# Design review of an antibody Fv against toxin RelE3

The target was toxin RelE3 from Gammaproteobacteria: MATVVYSARALDHLEQAFAFLRRENPRAARESVVAIRSAATLLAAHPLAGRRLHGDIRELVISFGQTGYVALYRFVPARQEIRILAIRHQRELHYRP

The starting Fv, numbered sequentially along each chain, was: VH: EVQLQQSGPVLVKPGASVKISCKASGYTFTDSFMHWVRQSNGKSLEWIGRIYLLDGITSYKHNFKDKASLTVDKSSSTAYMELHSLTSEDSAVYYCARESLDYWGQGTTLTVSS VL: QAVVTQESALTTSPGETVTLTCRSSTGAVDLDNWANWVQEKPDHLFTGLIAGTNIQNPGVPARFSGSLIGDKAALTITGAQTEDEAIYFCALRYGDNRVFGGGTKLTVL

Predicted starting complex, target first:
């Protein structure tokens, strides 16, 4: 199983997404934490589950309730490593990979 | 309703290590981040690092990577910061702050004196 | 090393609109700097007002807003009140790092 690591940028994206979602929908904010952990487990077992964008960059939609996140990641086969590069709320296109 | 209760003031000698606690109440502890910040000389604020409370994943300011260790005990809703190899320059008030710096603990005064 | 600069002190009156600014030594402040605004009241009472440059934290009075103005992050208090007398810190993100400004002492007369 691959190891999942978060870039500092992805952690910042996650923190800001939690802040926004908690303001708008506290129940969904709690559900999002569970959904992200489940997505990390999925990627650890199935590194190629996300849709390929270009090169070795992939995209995974993480759904919870009526909303979700989109995670950009890279699988590094030589290290058995999933690198989460960016996270955005599904309704926003403000990624800065 | 949201409260972050920190451990009490600490006086130690140079070279010691200390562990500061931050107990959270009034919200679901594991669905957020905890930041640590210090205030020296009553003026400057310095960001030390943060921890994602669900998975224990940490990020540190570069100059604190060897100084601080952030951990969490989910069963007690408590975040910890351990500070190593203390010098008098580490004397400050240390704060925990939830996720986007919205709620802060009361502060823990650390005095390092020979 | 990045330096974050704020006005050292500002004076306003009840009902006035006042804007505090937060400048970066590395260039124009943008959304990637994810500015935070934090209020300090007497006896080290810290409260976060604004996150992510313009996101008001829950429970923060509507008179507080965050934005980018020119090359700087800004905290605007629309209709200042006497209880707004405090020290206001901004923090800017630089990759893995966050840097606080020196704080602005706001006096409301």
């Amino acid at each position: 199983m691959a190891t999942v690591v978060y870039s500092a940028r992805a952690l910042d994206h996650l923190e800001q997404a939690f802040a926004f979602l908690r303001r708008e929908n506290p129940r969904a904010a709690r559900e999002s934490v569970v959904a992200i952990r489940s997505a990390a487990t999925l990627l650890a077992a199935h590194p190629l589950a996300g849709r390929r964008l270009h090169g070795d960059i992939r995209e995974l939609v993480i759904s919870f309730g009526q909303t979700g996140y989109v995670a950009l990641y890279r699988f590094v086969p030589a290290r058995q490593e999933i690198r989460i590069l960016a996270i955005r709320h599904q309704r926003e296109l403000h990624y800065r990979p | 309703e949201v409260q972050l209760q920190q451990s009490g003031p600490v006086l130690v000698k140079p070279g010691a290590s200390v562990k500061i606690s931050c107990k959270a109440s009034g919200y679901t502890f594991t669905d957020s981040f905890m930041h640590w910040v210090r205030q020296s000389n009553g003026k400057s604020l310095e960001w030390i690092g943060r921890i994602y409370l669900l998975d224990g994943i940490t990020s540190y300011k570069h100059n604190f990577k060897d100084k601080a260790s952030l951990t969490v005990d989910k069963s007690s809703s408590t975040a910890y910061m351990e500070l190593h190899s203390l010098t008098s320059e580490d004397s400050a008030v240390y704060y925990c702050a939830r996720e986007s710096l919205d709620y802060w603990g009361q502060g823990t005064t650390l005095t390092v004196s020979s | 090393q990045a330096v974050v600069t704020q006005e050292s002190a500002l004076t306003t009156s009840p009902g006035e609109t006042v804007t505090l600014t937060c400048r970066s030594s590395t260039g124009a402040v943008d959304l990637d700097n994810w500015a935070n605004w934090v209020q300090e009241k007497p006896d080290h009472l810290f409260t976060g007002l604004i996150a992510g440059t313009n996101i008001q934290n829950p429970g923060v009075p509507a008179r507080f807003s965050g934005s980018l103005i020119g090359d700087k992050a800004a905290l605007t208090i629309t209709g200042a009140q006497t209880e707004d007398e405090a020290i206001y810190f901004c923090a800017l993100r630089y990759g893995d790092n966050r840097v606080f400004g020196g704080g602005t002492k706001l006096t409301v007369l």

Nothing was measured in the lab, so every structure and effect below is a computed prediction.

Variant 1. VL D96N changed a CDR-L3 aspartate that rested against target A8. Compared with the baseline, meaning the best design so far, it had no predicted effect and was not kept. N96 still lay against A8, and VL I55 picked up a contact with target R23. An alanine methyl offers no charge to pair with, which may explain why a neutral amide of similar shape served equally well.

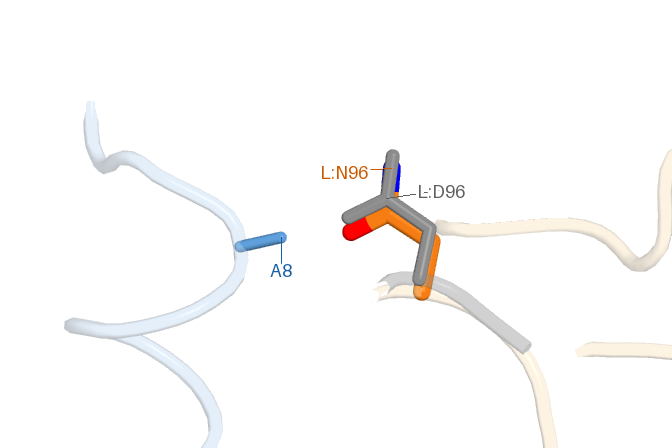
VL D96N beside target A8, with the old side chain in gray, the new one in orange and the target in blue. In every panel, a dashed line is a polar contact in that particular model; some don't hold up in repeat predictions, and the text doesn't count them.

Variant 2. VL G52Q replaced a CDR-L2 glycine that grazed target Q16, while VL D96Q lengthened the side chain next to target A8. The prediction was that this pair would probably compromise binding, and it was dropped. No reliable binding arrangement emerged, so there were no new contacts to read. Either glutamine might have crowded the target helix, but their effects could not be separated.

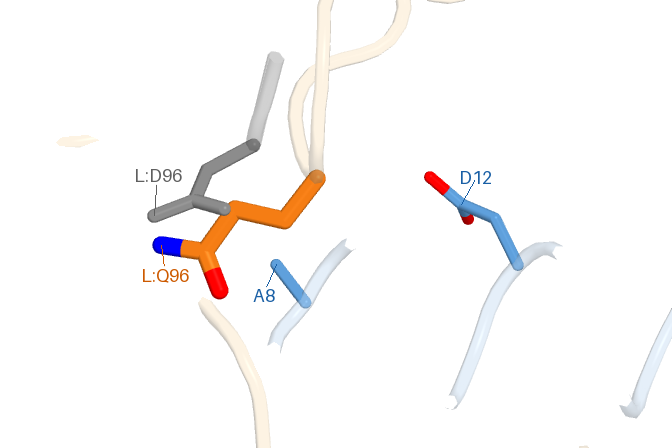
VL D96Q near target A8 and D12, with the variant superimposed on the earlier design's pose.

Variant 3. VH D102G removed a CDR-H3 side chain with no consistent target contact, and VL I55F enlarged a CDR-L2 residue that only brushed target Q16. This binder was predicted to outperform the baseline by a wide margin and replaced it. G102 stayed out of the interface, whereas F55 lay across target Q16, A19, F20 and R23. VL L31 and R93 also reached target P97, although a few contacts disappeared, including the salt bridge from VL R98 to target E15. A broad ring plausibly covered the small alanine and its larger neighbors better than isoleucine, but glycine could also have helped by altering its loop.

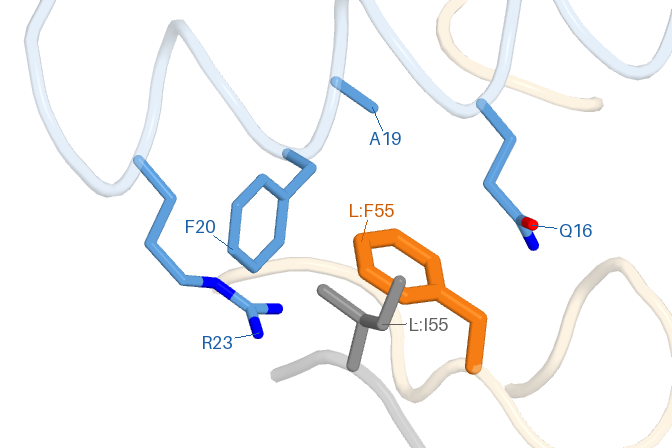
VL I55F with target Q16, A19, F20 and R23.

Variant 4. VH D55L replaced a CDR-H2 aspartate paired with target R37. It came with VL R93V, at a CDR-L3 arginine that formed a salt bridge with target D12, hydrogen-bonded to the backbone of target P97 and lay against the like-charged target R9. Modelled affinity fell, and the baseline stood. L55 only skimmed target Y6, and V93 hardly reached D12. VL L31 and D32 lost P97, and VH L54 lost R37. Giving up two salt bridges probably outweighed any relief from repulsion near R9.

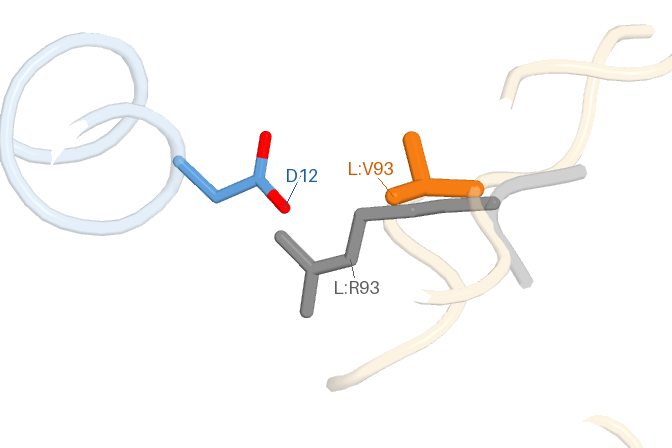
VL R93V near target D12, with the old binder superimposed on the new pose.

Variant 5. VH D55E and VL R93I revisited the aspartate paired with target R37 and the arginine linking target D12 and P97. The predicted effect was unfavorable, and neither change was kept. E55 preserved the salt bridge, while I93 merely leaned on D12. VL L31 and D32 again lost P97, and despite some new VH contacts, VH D31 lost its salt bridge to target R22. Losing R93 was common to variants 4 and 5, suggesting that its reach and charge mattered, though it was never changed alone.

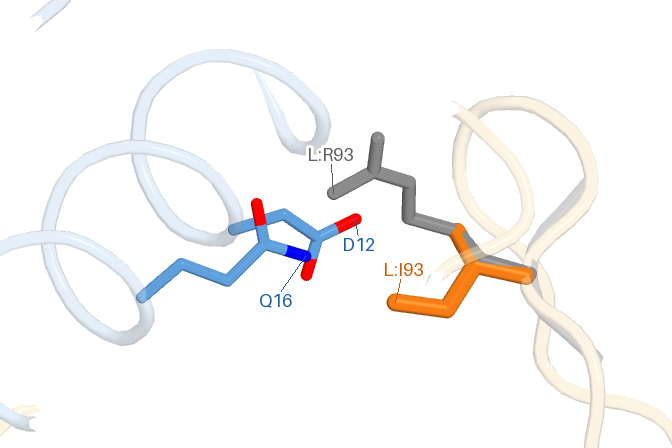
VL R93I near target D12 and Q16, with the old binder superimposed on the new pose.

Variant 6. VH Y52F removed the hydroxyl from a CDR-H2 ring that sat against target F18. Binding was expected to improve, and this became the baseline. F52 made the same contact, so the contacts alone did not explain the gain. Phenylalanine may have suited this nonpolar patch because it kept the aromatic packing without the cost of partly burying a hydroxyl.

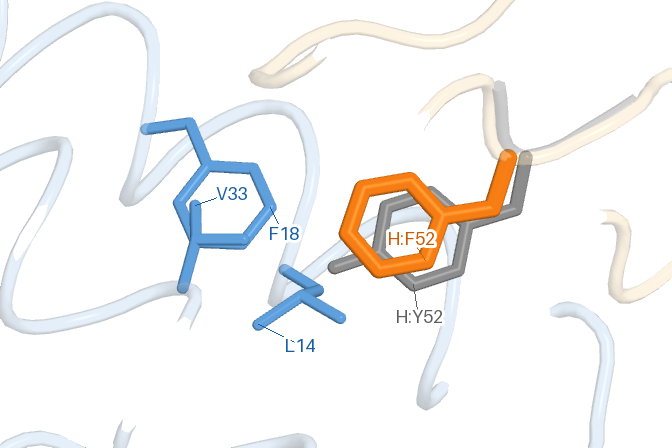
VH Y52F with target L14, F18 and V33.

Variant 7. VL Q56R changed a CDR-L2 residue whose backbone hydrogen-bonded to target R23. The binder was predicted to perform like the baseline, which stayed in place. R56 made only glancing contact with R23, while VH R50 gained a hydrogen bond to the backbone of target A8 and VL W34 reached target R96. The original bond was apparently either dispensable or offset by these gains.

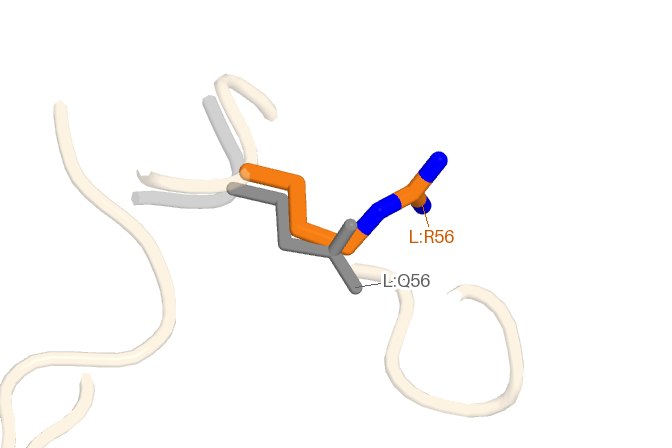
VL Q56R, with no target residue near enough to be drawn.

Variant 8. VL W34Y altered a CDR-L1 tryptophan spanning target D12, H13 and Q16, and VL D96N altered an aspartate that now both touched target A8 and hydrogen-bonded to its backbone. The model suggested lower affinity, so both were discarded. Y34 hydrogen-bonded to Q16 and the D12 backbone but no longer packed against H13 or Q16. N96 retained only its hydrogen bond. Since D96N had been neutral on the starting design, the smaller ring was the likelier cause, with new hydrogen bonds apparently failing to replace the indole's broad coverage.

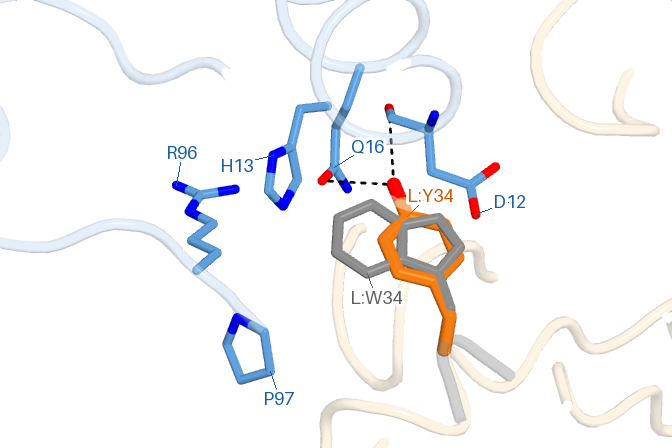
VL W34Y with target D12, H13, Q16, R96 and P97.

Variant 9. VL N57Y put a large ring at a CDR-L2 position that lightly touched target R23. The change was computed to be unfavorable and was left out. Y57 found no lasting contact, the bond from VL Q56 to R23 vanished, and VH T28 met target R30. Weakening the Q56 contact had cost nothing evident in variant 7, so the contacts gave no clear explanation. Tyrosine may have disturbed the loop carrying VL F55.

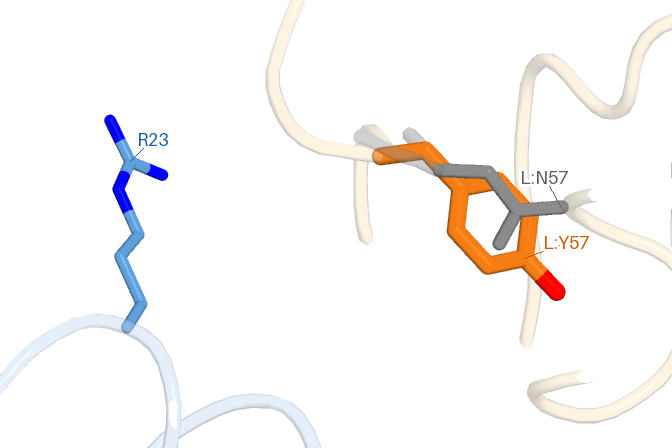
VL N57Y beside target R23.

Variant 10. VH F52K replaced the ring against target F18, and VL F55I replaced the ring covering target Q16, A19 and R23. Predicted binding was severely compromised, and the baseline was retained. The variant settled into no dependable pose. Two aromatic contacts had been removed at once, and a charged lysine was probably a poor partner for F18, but neither change was isolated.

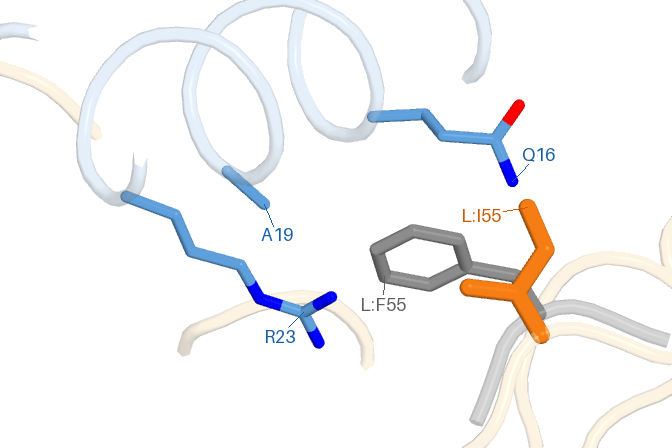
VL F55I near target Q16, A19 and R23, with the variant superimposed on the earlier design's pose.

Variant 11. VL F55I again removed the ring over target Q16, A19 and R23, this time with VL D96N next to target A8. The binder underperformed the baseline in the prediction and was set aside. I55 touched target A19 and F20 but missed Q16 and R23, and N96 touched A8 without the hydrogen bond. Other contacts shifted, with VL L31 and D32 losing target P97. Given the earlier neutrality of D96N, this supported a role for F55 in the gain of variant 3. The milder decline than in variant 10 also cast suspicion on VH K52.

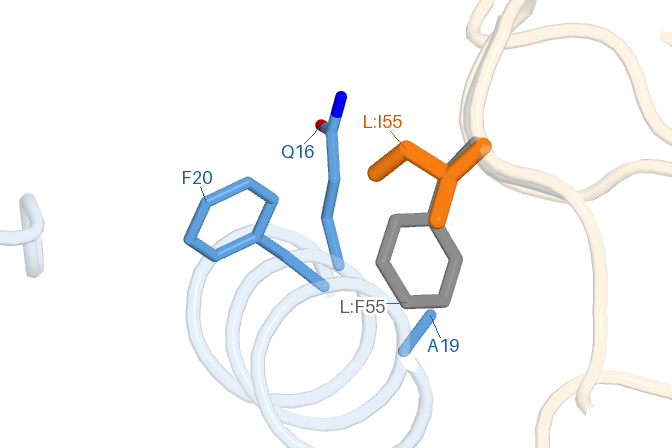
VL F55I near target Q16, A19 and F20, with the old binder superimposed on the new pose.

Variant 12. VH F52Y restored the hydroxyl beside target F18, while VL F55S shrank the residue covering target Q16, A19 and R23. Modelled affinity ended far lower, and neither change was carried forward. Y52 left F18 and only grazed target V33, and S55 had no stable contact. VL L31 and R93 lost their links to target P97, as did VL Q56 to R23. Reversing variant 6 probably accounted for part of the drop, and serine was likely too small and polar to replace the ring.

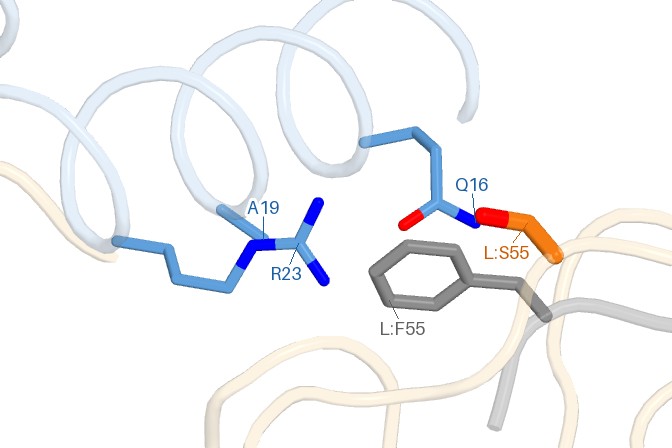
VL F55S with target Q16, A19 and R23.

Variant 13. VH L54V shortened a CDR-H2 side chain nestled against target V33 and R37. It had no appreciable predicted effect, so leucine stayed. V54 kept both contacts, and VL W34 gained one with target R96. Either branched hydrocarbon seemed sufficient to meet V33 and the nonpolar stem of R37.

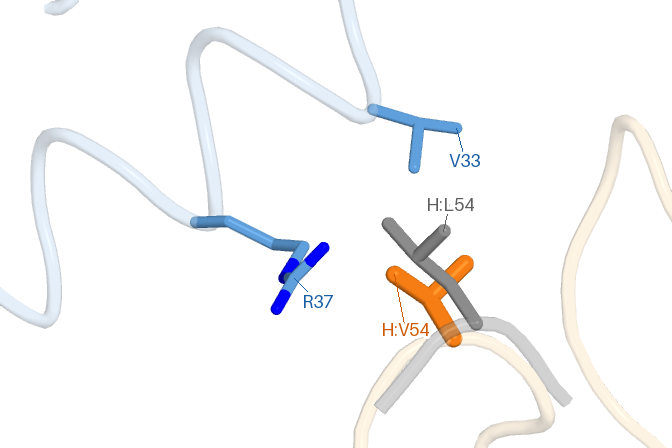
VH L54V with target V33 and R37.

Variant 14. VH H35K replaced a CDR-H1 histidine that touched and hydrogen-bonded to target E15. VL D32N neutralized a CDR-L1 aspartate that paired with target R9 and touched target P97. Binding was expected to remain about the same, and the baseline held. K35 formed a salt bridge with E15, while N32 kept P97 but lost the R9 pairing. VL W34 also reached target R96 and P97. One salt bridge may have compensated for the other, or both changes may have mattered little.

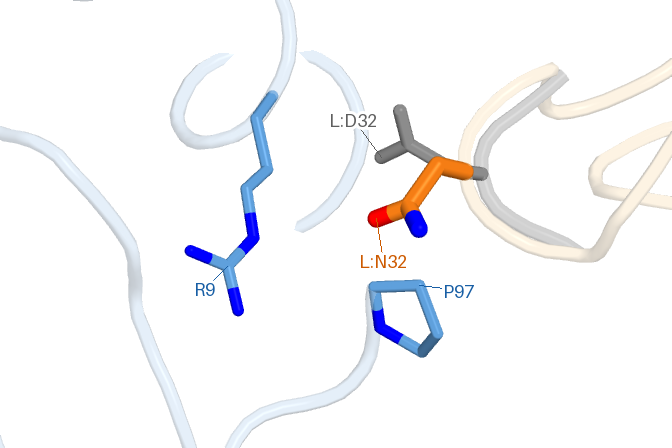
VL D32N with target R9 and P97.

Variant 15. VH E99D shortened a CDR-H3 acid that formed a salt bridge with target R22. Predicted performance matched the baseline, and the change was not adopted. D99 maintained the bridge, and VH T28 gained a contact with target R30. The flexible arginine could presumably accommodate either length of acid.

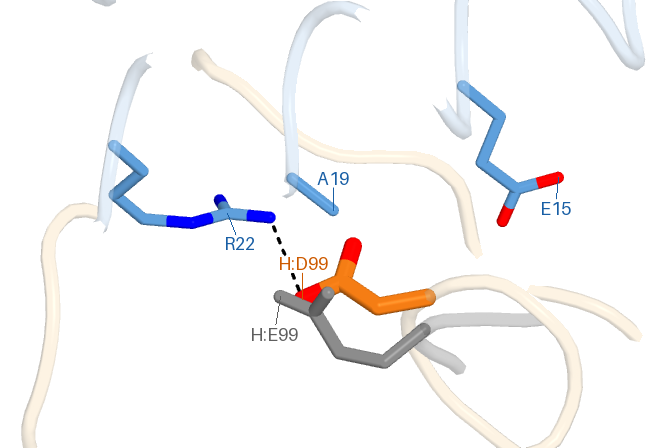
VH E99D with target E15, A19 and R22.

The best design was variant 6, carrying VH Y52F, VH D102G and VL I55F. It was predicted to be far better than the start, with moderate confidence in its interface: VH: EVQLQQSGPVLVKPGASVKISCKASGYTFTDSFMHWVRQSNGKSLEWIGRIFLLDGITSYKHNFKDKASLTVDKSSSTAYMELHSLTSEDSAVYYCARESLGYWGQGTTLTVSS VL: QAVVTQESALTTSPGETVTLTCRSSTGAVDLDNWANWVQEKPDHLFTGLIAGTNFQNPGVPARFSGSLIGDKAALTITGAQTEDEAIYFCALRYGDNRVFGGGTKLTVL

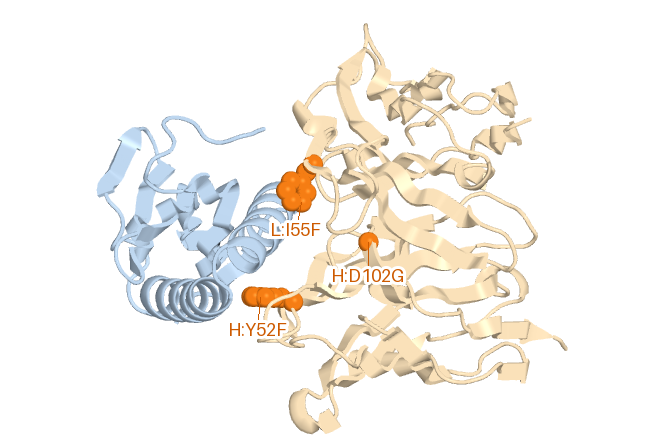
The final complex, with the target in pale blue, the binder in pale orange and side chains that differ from the start as orange spheres.

Overall, the predictions favored aromatic coverage of the target helix running from A8 to R23. Phenylalanine was preferred at VH 52 against target F18 and at VL 55 over target Q16, A19 and R23, and tryptophan at VL 34 across target D12, H13 and Q16. VH F33 covered target L11, L14, E15 and F18 but was never varied. The contribution of VH G102 remained unresolved.

Around these rings, the favored designs matched the target's charges. VL R93 paired with target D12 and reached P97, and the untested VH R50 and VL R98 added positive charge at D12, with R50 also serving E15. VH D31 and either acid at VH 99 met target R22, while leucine or valine suited VH 54. The predictions argued against smaller side chains at VL 55, a hydroxyl at VH 52 and tyrosine at VL 57. On the evidence of paired changes only, they also disfavored lysine at VH 52, tyrosine at VL 34, aliphatic replacements for VL R93, and glutamines at VL 52 and 96 together.